# Reading a minibinder's interface with the ribonuclease P protein

The target, the protein component of bacterial ribonuclease P: MFVSLRSPADFLAVYRTGTRSRKGGLLVIQAKRDDGIPRLGFVAGKKVGNAVQRNRAKRRMREAARRVDLPSGFDIVLVATAEVNDAAFPTLVDWLSDLLEANRMKIEGKRS

The starting design, a 94-residue minibinder: DFKSKEDFKEYLDGSKDIFLDHLIERYEKYSKGLSPSESIKKAKEETKKELKEIKDVLEEGKKYSKNSDMSPEEMIEAILEDLEKNLREYLKNQ

In silico complex, binder last:
């Protein structure tokens, strides 16, 4: 379960300070905050395509986010390239799951 | 601090994508009651206020910019003009 990031400032804070990993057509950036339900933002720029393609990419990323375990107490931004729309939905879910795990390992390694 | 030109470029590209989405959203909200020209103007004014919040980050990354003698304020105006261009192209292709 998650809620949406709302403001550009919230998105950009994640870009500025977040831990990030890339796989396939997906970039996942996450930054620790107070606690509570994770907040998600979805970004699909001009590289994804026209407005229809960008909205489709955001919808597909949102649906994939419903299929995975999201870390509480984080703001998370998912960033698409055109490959997000080309991937089968299970592949997109696998990318997201793998990237969240990669970020978790990076974050937990810093705690040592 | 940005660790590289690539890190600053990623931040800048991301910020442009984010602000374009919010500019379009604002335009669509205002266009329900205002002319296209008035809607663009009002949406730009709000977006400019938010762009000012990243002025210090733009200054920090200035050393990686092709136009390194631009002030953060000039960079913001250039970004706003690019965003407006992209909004108009978006509206033309709807």
């Amino acid at each position: 379960m998650f809620v949406s990031l709302r403001s550009p400032a919230d998105f950009l804070a994640v870009y500025r300070t977040g831990t990030r990993s890339r796989k396939g057509g997906l970039l996942v950036i996450q930054a620790k905050r107070d606690d509570g339900i994770p907040r998600l933002g979805f970004v699909a720029g001009k590289k994804v395509g026209n407005a229809v393609q960008r909205n489709r990419a955001k919808r597909r990323m949102r649906e994939a986010a419903r299929r995975v375990d999201l870390p509480s107490g984080f703001d998370i931004v998912l960033v698409a390239t055109a490959e997000v729309n080309d991937a089968a939905f299970p592949t997109l879910v696998d990318w997201l799951s793998d990237l969240l795990e990669a970020n978790r390992m990076k974050i937990e390694g810093k705690r040592s | 601090d940005f660790k590289s030109k690539e890190d600053f470029k990623e931040y800048l590209d991301g910020s442009k994508d984010i602000f374009l989405d919010h500019l379009i959203e604002r335009y669509e909200k205002y266009s329900k009651g205002l002319s296209p020209s008035e809607s663009i103007k009002k949406a730009k004014e709000e977006t400019k206020k938010e762009l000012k919040e990243i002025k210090d980050v733009l200054e920090e990354g200035k050393k990686y910019s092709k136009n390194s003698d631009m002030s953060p304020e000039e960079m913001i105006e250039a970004i706003l003009e690019d965003l407006e261009k992209n909004l108009r192209e978006y509206l033309k292709n709807q």

The binder's first helix lies along a target helix bearing Pro8, Phe11, Leu12, Tyr15 and Arg16, and reaches the target's Gly45, Arg54 and Lys58. Its second helix also meets Pro8 and Arg16, while its third meets Lys46 and Ala51.

Every structure here, and every effect on binding, is a computer prediction rather than a measurement. Each round makes one mutation in the template, the best design so far, and is ranked against it.

## Round 1: E60A

Q: Glu60, in the binder's second helix, forms a salt bridge with the target's Arg16. What happens if it becomes alanine?

A: The design ranks far lower. Ala60 has no lasting contact, the binder shifts, and its Tyr11 also loses Arg16. The charge pair probably helps hold the binder in position.

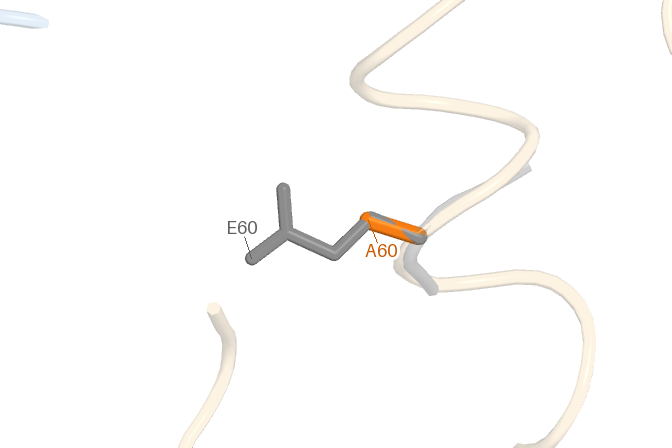
E60A, with the old binder laid onto the new pose and no target residue near enough to draw; in these close-ups the old side chain is gray, the new one orange and target residues blue. Each close-up shows one of several predicted models, with close polar atoms joined by dashes; a bond that most other predictions lack is treated as absent in the text.

## Round 2: Y11F

Q: The binder's Tyr11, in the first helix, rests against the target's Leu12, Tyr15 and Arg16. What does removing its hydroxyl do?

A: The ranking falls steeply. In a shifted pose, the new ring meets the target's Phe11 and Leu12 but leaves Tyr15 and Arg16. Tyrosine's polar tip may help seat the ring beside the arginine, although no hydrogen bond from it is seen.

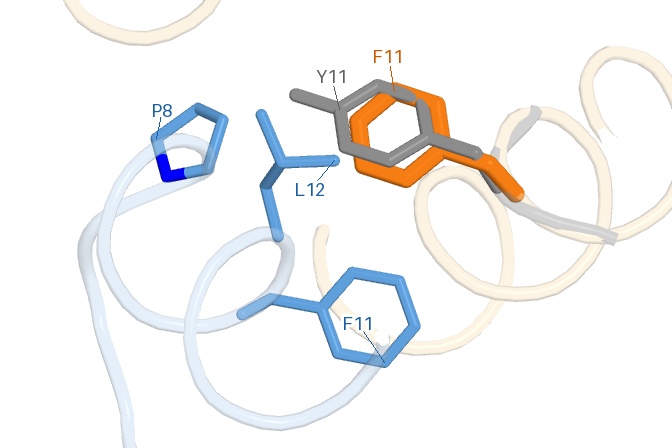
Y11F with target Pro8, Phe11 and Leu12, the old binder laid onto the new pose.

## Round 3: G14V

Q: Gly14, in the binder's first helix, only grazes the target's Tyr15. How does valine fare there?

A: It ranks lower. Val14 does press on Tyr15, but the binder's Ile18 loses that residue and its Phe2 loses Arg16. A short, branched side chain may disturb its neighbors while adding little contact of its own.

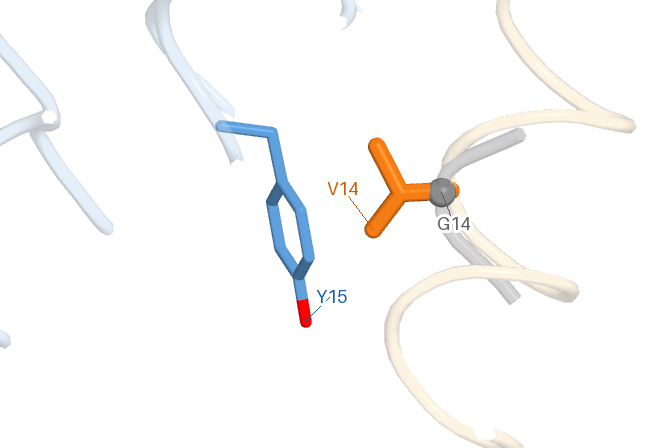
G14V with target Tyr15.

## Round 4: E10L

Q: The binder's Glu10, also in the first helix, pairs with the target's Arg20 and Arg22. What if leucine takes its place?

A: This variant ranks below the template. Leu10 finds Tyr15 and Val79 on the target, but the binder shifts, and its Phe2 and Tyr11 both leave Arg16. The new nonpolar contact apparently fails to repay the lost charge pairs and altered seating.

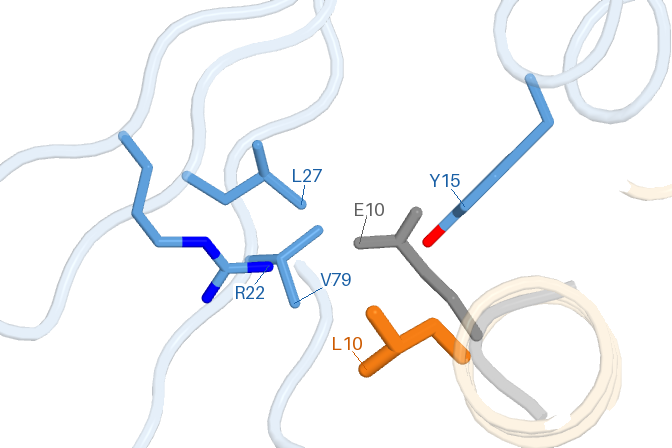
E10L with target Tyr15, Arg22, Leu27 and Val79, the old binder laid onto the new pose.

## Round 5: I54S

Q: Ile54, in the binder's second helix, just brushes the target's Leu12. What follows from swapping it for serine?

A: A lower ranking. Ser54 makes no persistent contact, and the binder's Ile18 loses Leu12 too. Isoleucine may support the nonpolar packing around Leu12 in a way that a small polar residue cannot.

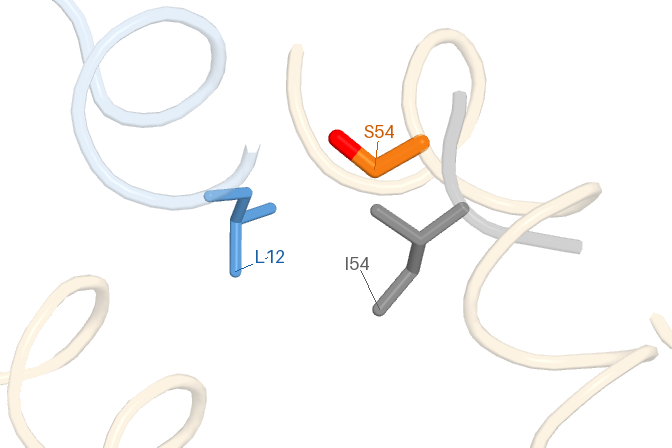
I54S with target Leu12.

## Round 6: E50M

Q: The binder's Glu50, in the second helix, leans on the target's Pro8. How does uncharged methionine compare?

A: The two rank about level, so the template stays. Met50 leans on Pro8 as well, suggesting that this contact uses the side chain's carbons more than its charge.

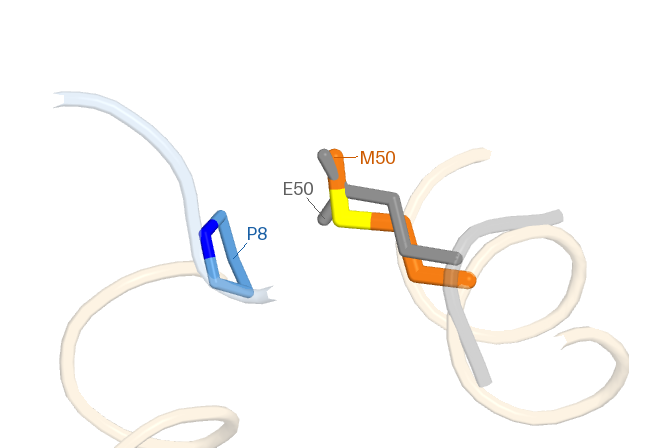
E50M with target Pro8.

## Round 7: H22N

Q: His22, in the binder's first helix, sits against the target's Ser7 and Pro8. What does asparagine do here?

A: The mutant ranks lower. Asn22 hydrogen-bonds to the backbone of the target's Arg6, with the binder in a different pose. Histidine's ring may fit against Pro8 in a way the amide does not.

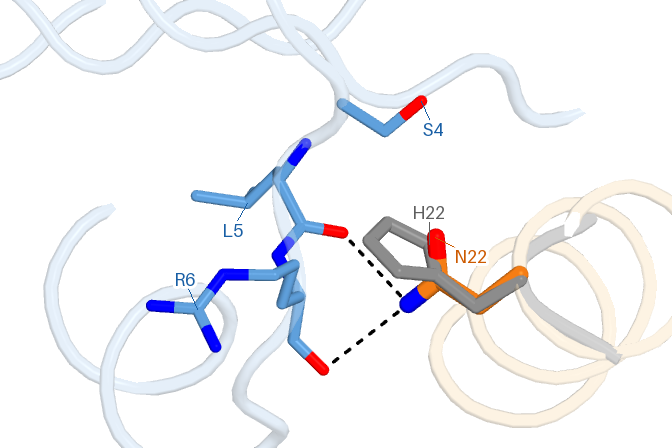
H22N with target Ser4, Leu5 and Arg6, the old binder laid onto the new pose.

## Round 8: S15A

Q: The binder's Ser15, in the first helix, makes glancing contact with the target's Leu12. Where does alanine rank?

A: Lower than serine. Ala15 skims the target's Phe11, and the pose shifts, taking the binder's Tyr11 off Arg16 and its Ile18 off Pro8 and Leu12. The contacts do not explain why so small a change moves the binder.

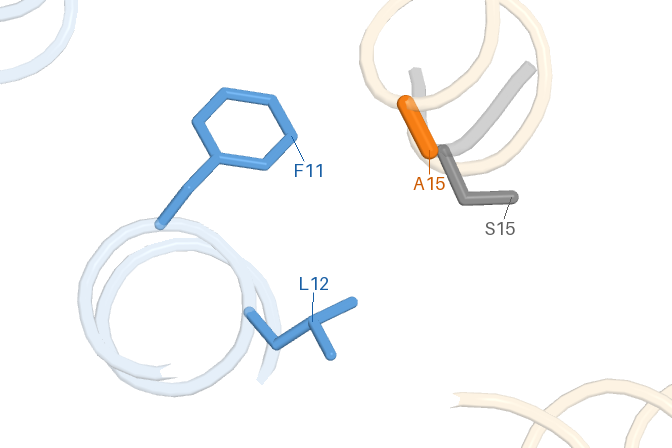
S15A with target Phe11 and Leu12.

## Round 9: D17V

Q: Asp17, in the binder's first helix, lies against Gly45 in a target loop. What comes of putting valine there?

A: The design ranks far lower, and no reliable pose emerges, so its contacts cannot be read. One possibility is that an acid suits this spot, near the target's Lys46 and exposed backbone, better than a branched hydrocarbon does.

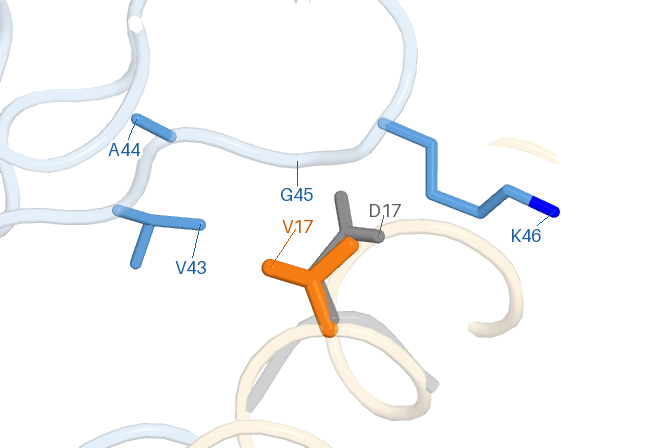
D17V with target Val43, Ala44, Gly45 and Lys46, the variant laid onto the earlier design's pose.

## Round 10: F2L

Q: Phe2, in the binder's opening loop, lies on the target's Arg16. How does leucine do in its place?

A: Leucine ranks lower, though it still touches Arg16. An aromatic face can attract arginine's flat, charged end, which may be what leucine lacks.

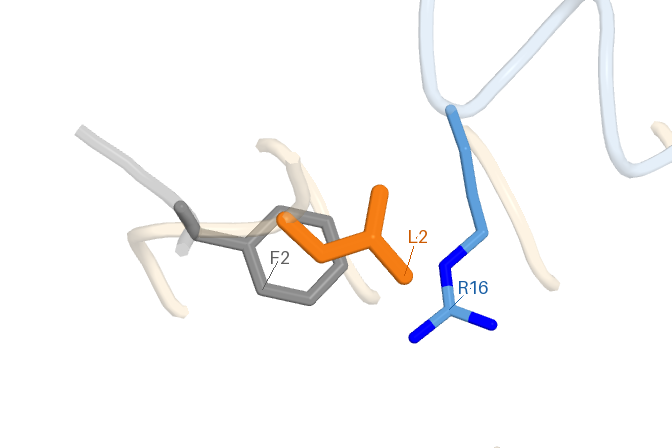
F2L with target Arg16.

## Round 11: H22Y

Q: Return to the binder's His22, beside the target's Ser7 and Pro8. What happens with the larger ring of tyrosine?

A: The ranking drops. Tyr22 rests on the target's Arg6, and the binder adopts another pose. Both asparagine and tyrosine give up Pro8, so histidine's particular size and polarity seem to matter, beyond simply having a ring.

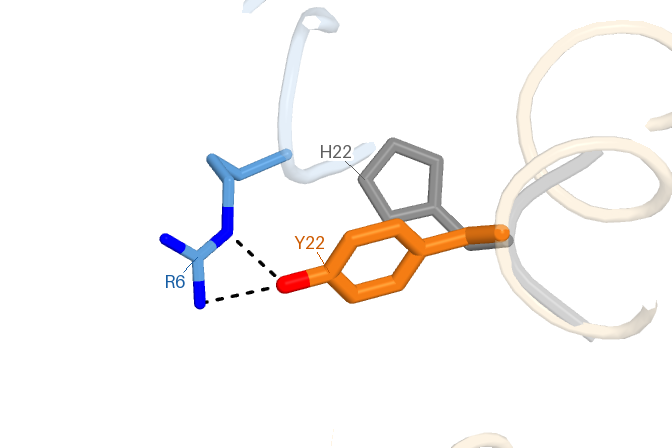
H22Y with target Arg6, the old binder laid onto the new pose.

## Round 12: G14F

Q: The binder's Gly14 still only grazes the target's Tyr15. What does phenylalanine make of the position?

A: It ranks higher, and G14F enters the template. Phe14 contacts Leu12 and Tyr15 on the target helix and Val43 on a strand. The binder's Ile18 trades Leu12 and Tyr15 for Val43, and its Glu10 loses the bridge to Arg20. The ring probably fills a nonpolar hollow between helix and sheet that valine is too short to span.

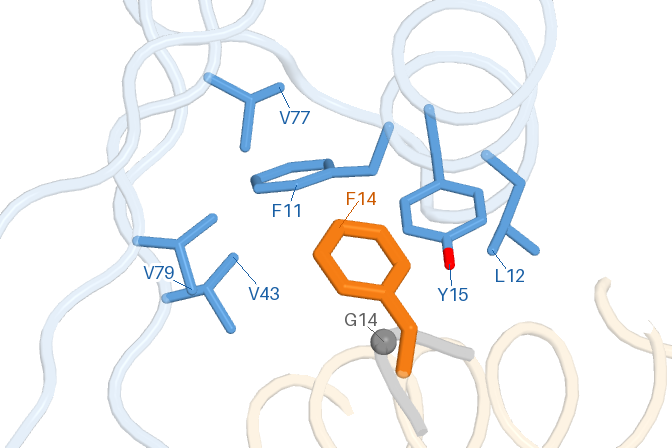
G14F with target Phe11, Leu12, Tyr15, Val43, Val77 and Val79.

## Round 13: Y11M

Q: In this template, the binder's Tyr11 still covers the target's Leu12, Tyr15 and Arg16. How does flexible methionine compare?

A: It ranks far lower. Met11 keeps Leu12 and Tyr15 but misses Arg16, and the binder's Ile18, Phe19 and Val57 lose Val43, Leu12 and Arg16, respectively. Like phenylalanine, methionine lets go of Arg16, suggesting that ring and hydroxyl work together here.

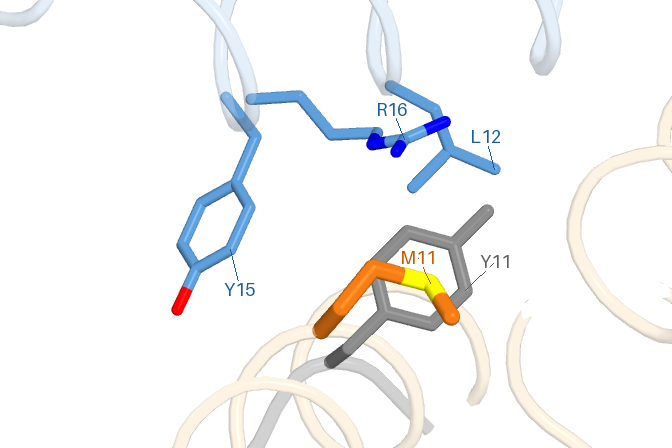
Y11M with target Leu12, Tyr15 and Arg16.

## Round 14: F19Y

Q: Phe19, in the binder's first helix, nestles against the target's Pro8 and Leu12. What does adding a hydroxyl change?

A: The ranking is essentially unchanged, and the template keeps phenylalanine. Tyr19 touches the same residues, so the ring probably does the work while the hydroxyl is merely tolerated.

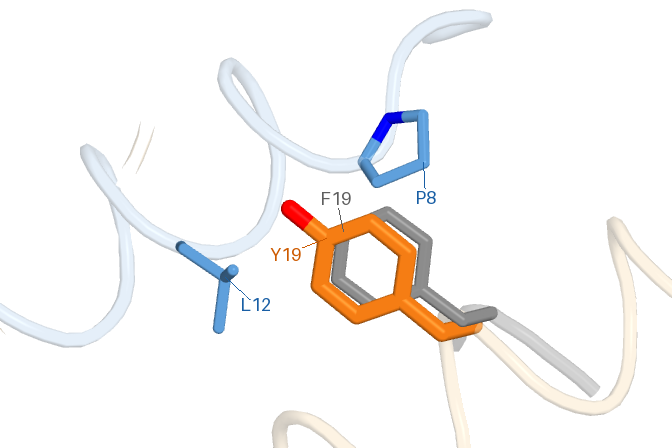
F19Y with target Pro8 and Leu12.

## Round 15: N93E

Q: Asn93, at the end of the binder's third helix, has no regular partner on the target. What happens when it becomes glutamate?

A: The design ranks higher, so N93E joins G14F in the template. Glu93 lies against the target's Asn50 and hydrogen-bonds to the backbone of Ala51. Hydrogen bonds also appear from the binder's Asn86 to Lys46 and its Tyr90 to Asn55, while Phe14 reaches the target's Phe11. The longer, acidic side chain plausibly caps the start of a target helix, steadying this edge of the interface.

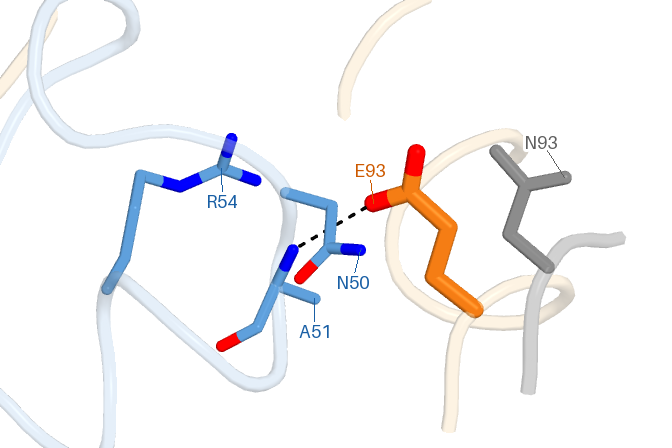
N93E with target Asn50, Ala51 and Arg54.

## Round 16: Q94S

Q: Gln94, at the binder's tip, lightly touches the target's Ala51, Val52 and Asn55. What is the effect of shortening it to serine?

A: The variant ranks about the same, and the template stands. Ser94 only brushes Ala51, so glutamine's light contacts seem to contribute little.

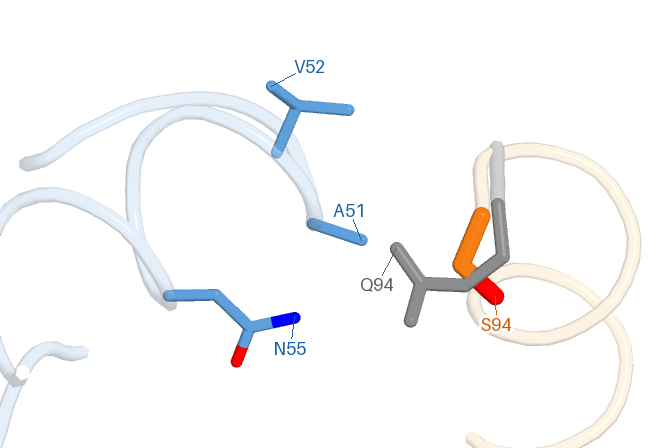
Q94S with target Ala51, Val52 and Asn55.

## What this target wants

The best design carries G14F and N93E, ranks far higher than the start, and has a confidently predicted interface.

Its sequence: DFKSKEDFKEYLDFSKDIFLDHLIERYEKYSKGLSPSESIKKAKEETKKELKEIKDVLEEGKKYSKNSDMSPEEMIEAILEDLEKNLREYLKEQ

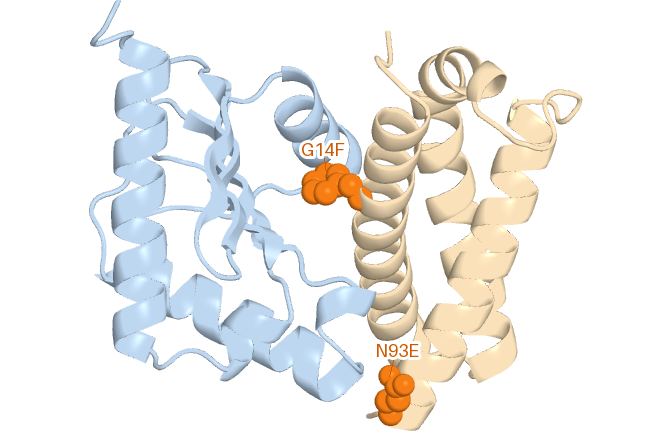
The whole final complex, with the target pale blue, the binder pale orange and the side chains that differ from the start as orange spheres.

At the center, the predictions favor a large aromatic at binder position 14, reaching the target's Phe11, Leu12, Tyr15, Val43 and Val77. The binder's Ile18, Phe19 and Ile54 complete this nonpolar patch. Around the target's Arg16, they favor an acid at binder position 60, tyrosine specifically at 11, and an aromatic at 2.

Toward the edges, they favor keeping the binder's His22 by Pro8 and its Asp17 by Gly45, along with Glu10 and Ser15. Binder Asp21 pairs with Lys58, though no round tests it. Glutamate is preferred at binder position 93, where it meets the backbone of Ala51, and Asn86 and Tyr90 add hydrogen bonds nearby. Binder positions 19, 50 and 94 tolerate the replacements tried.

The predictions argue against loosening the hold on Arg16, making the acids at binder positions 10, 17 or 60 nonpolar, and placing a short, branched residue at 14. They also warn against trusting a new contact by itself: several mutations gain one, yet move the binder and rank lower.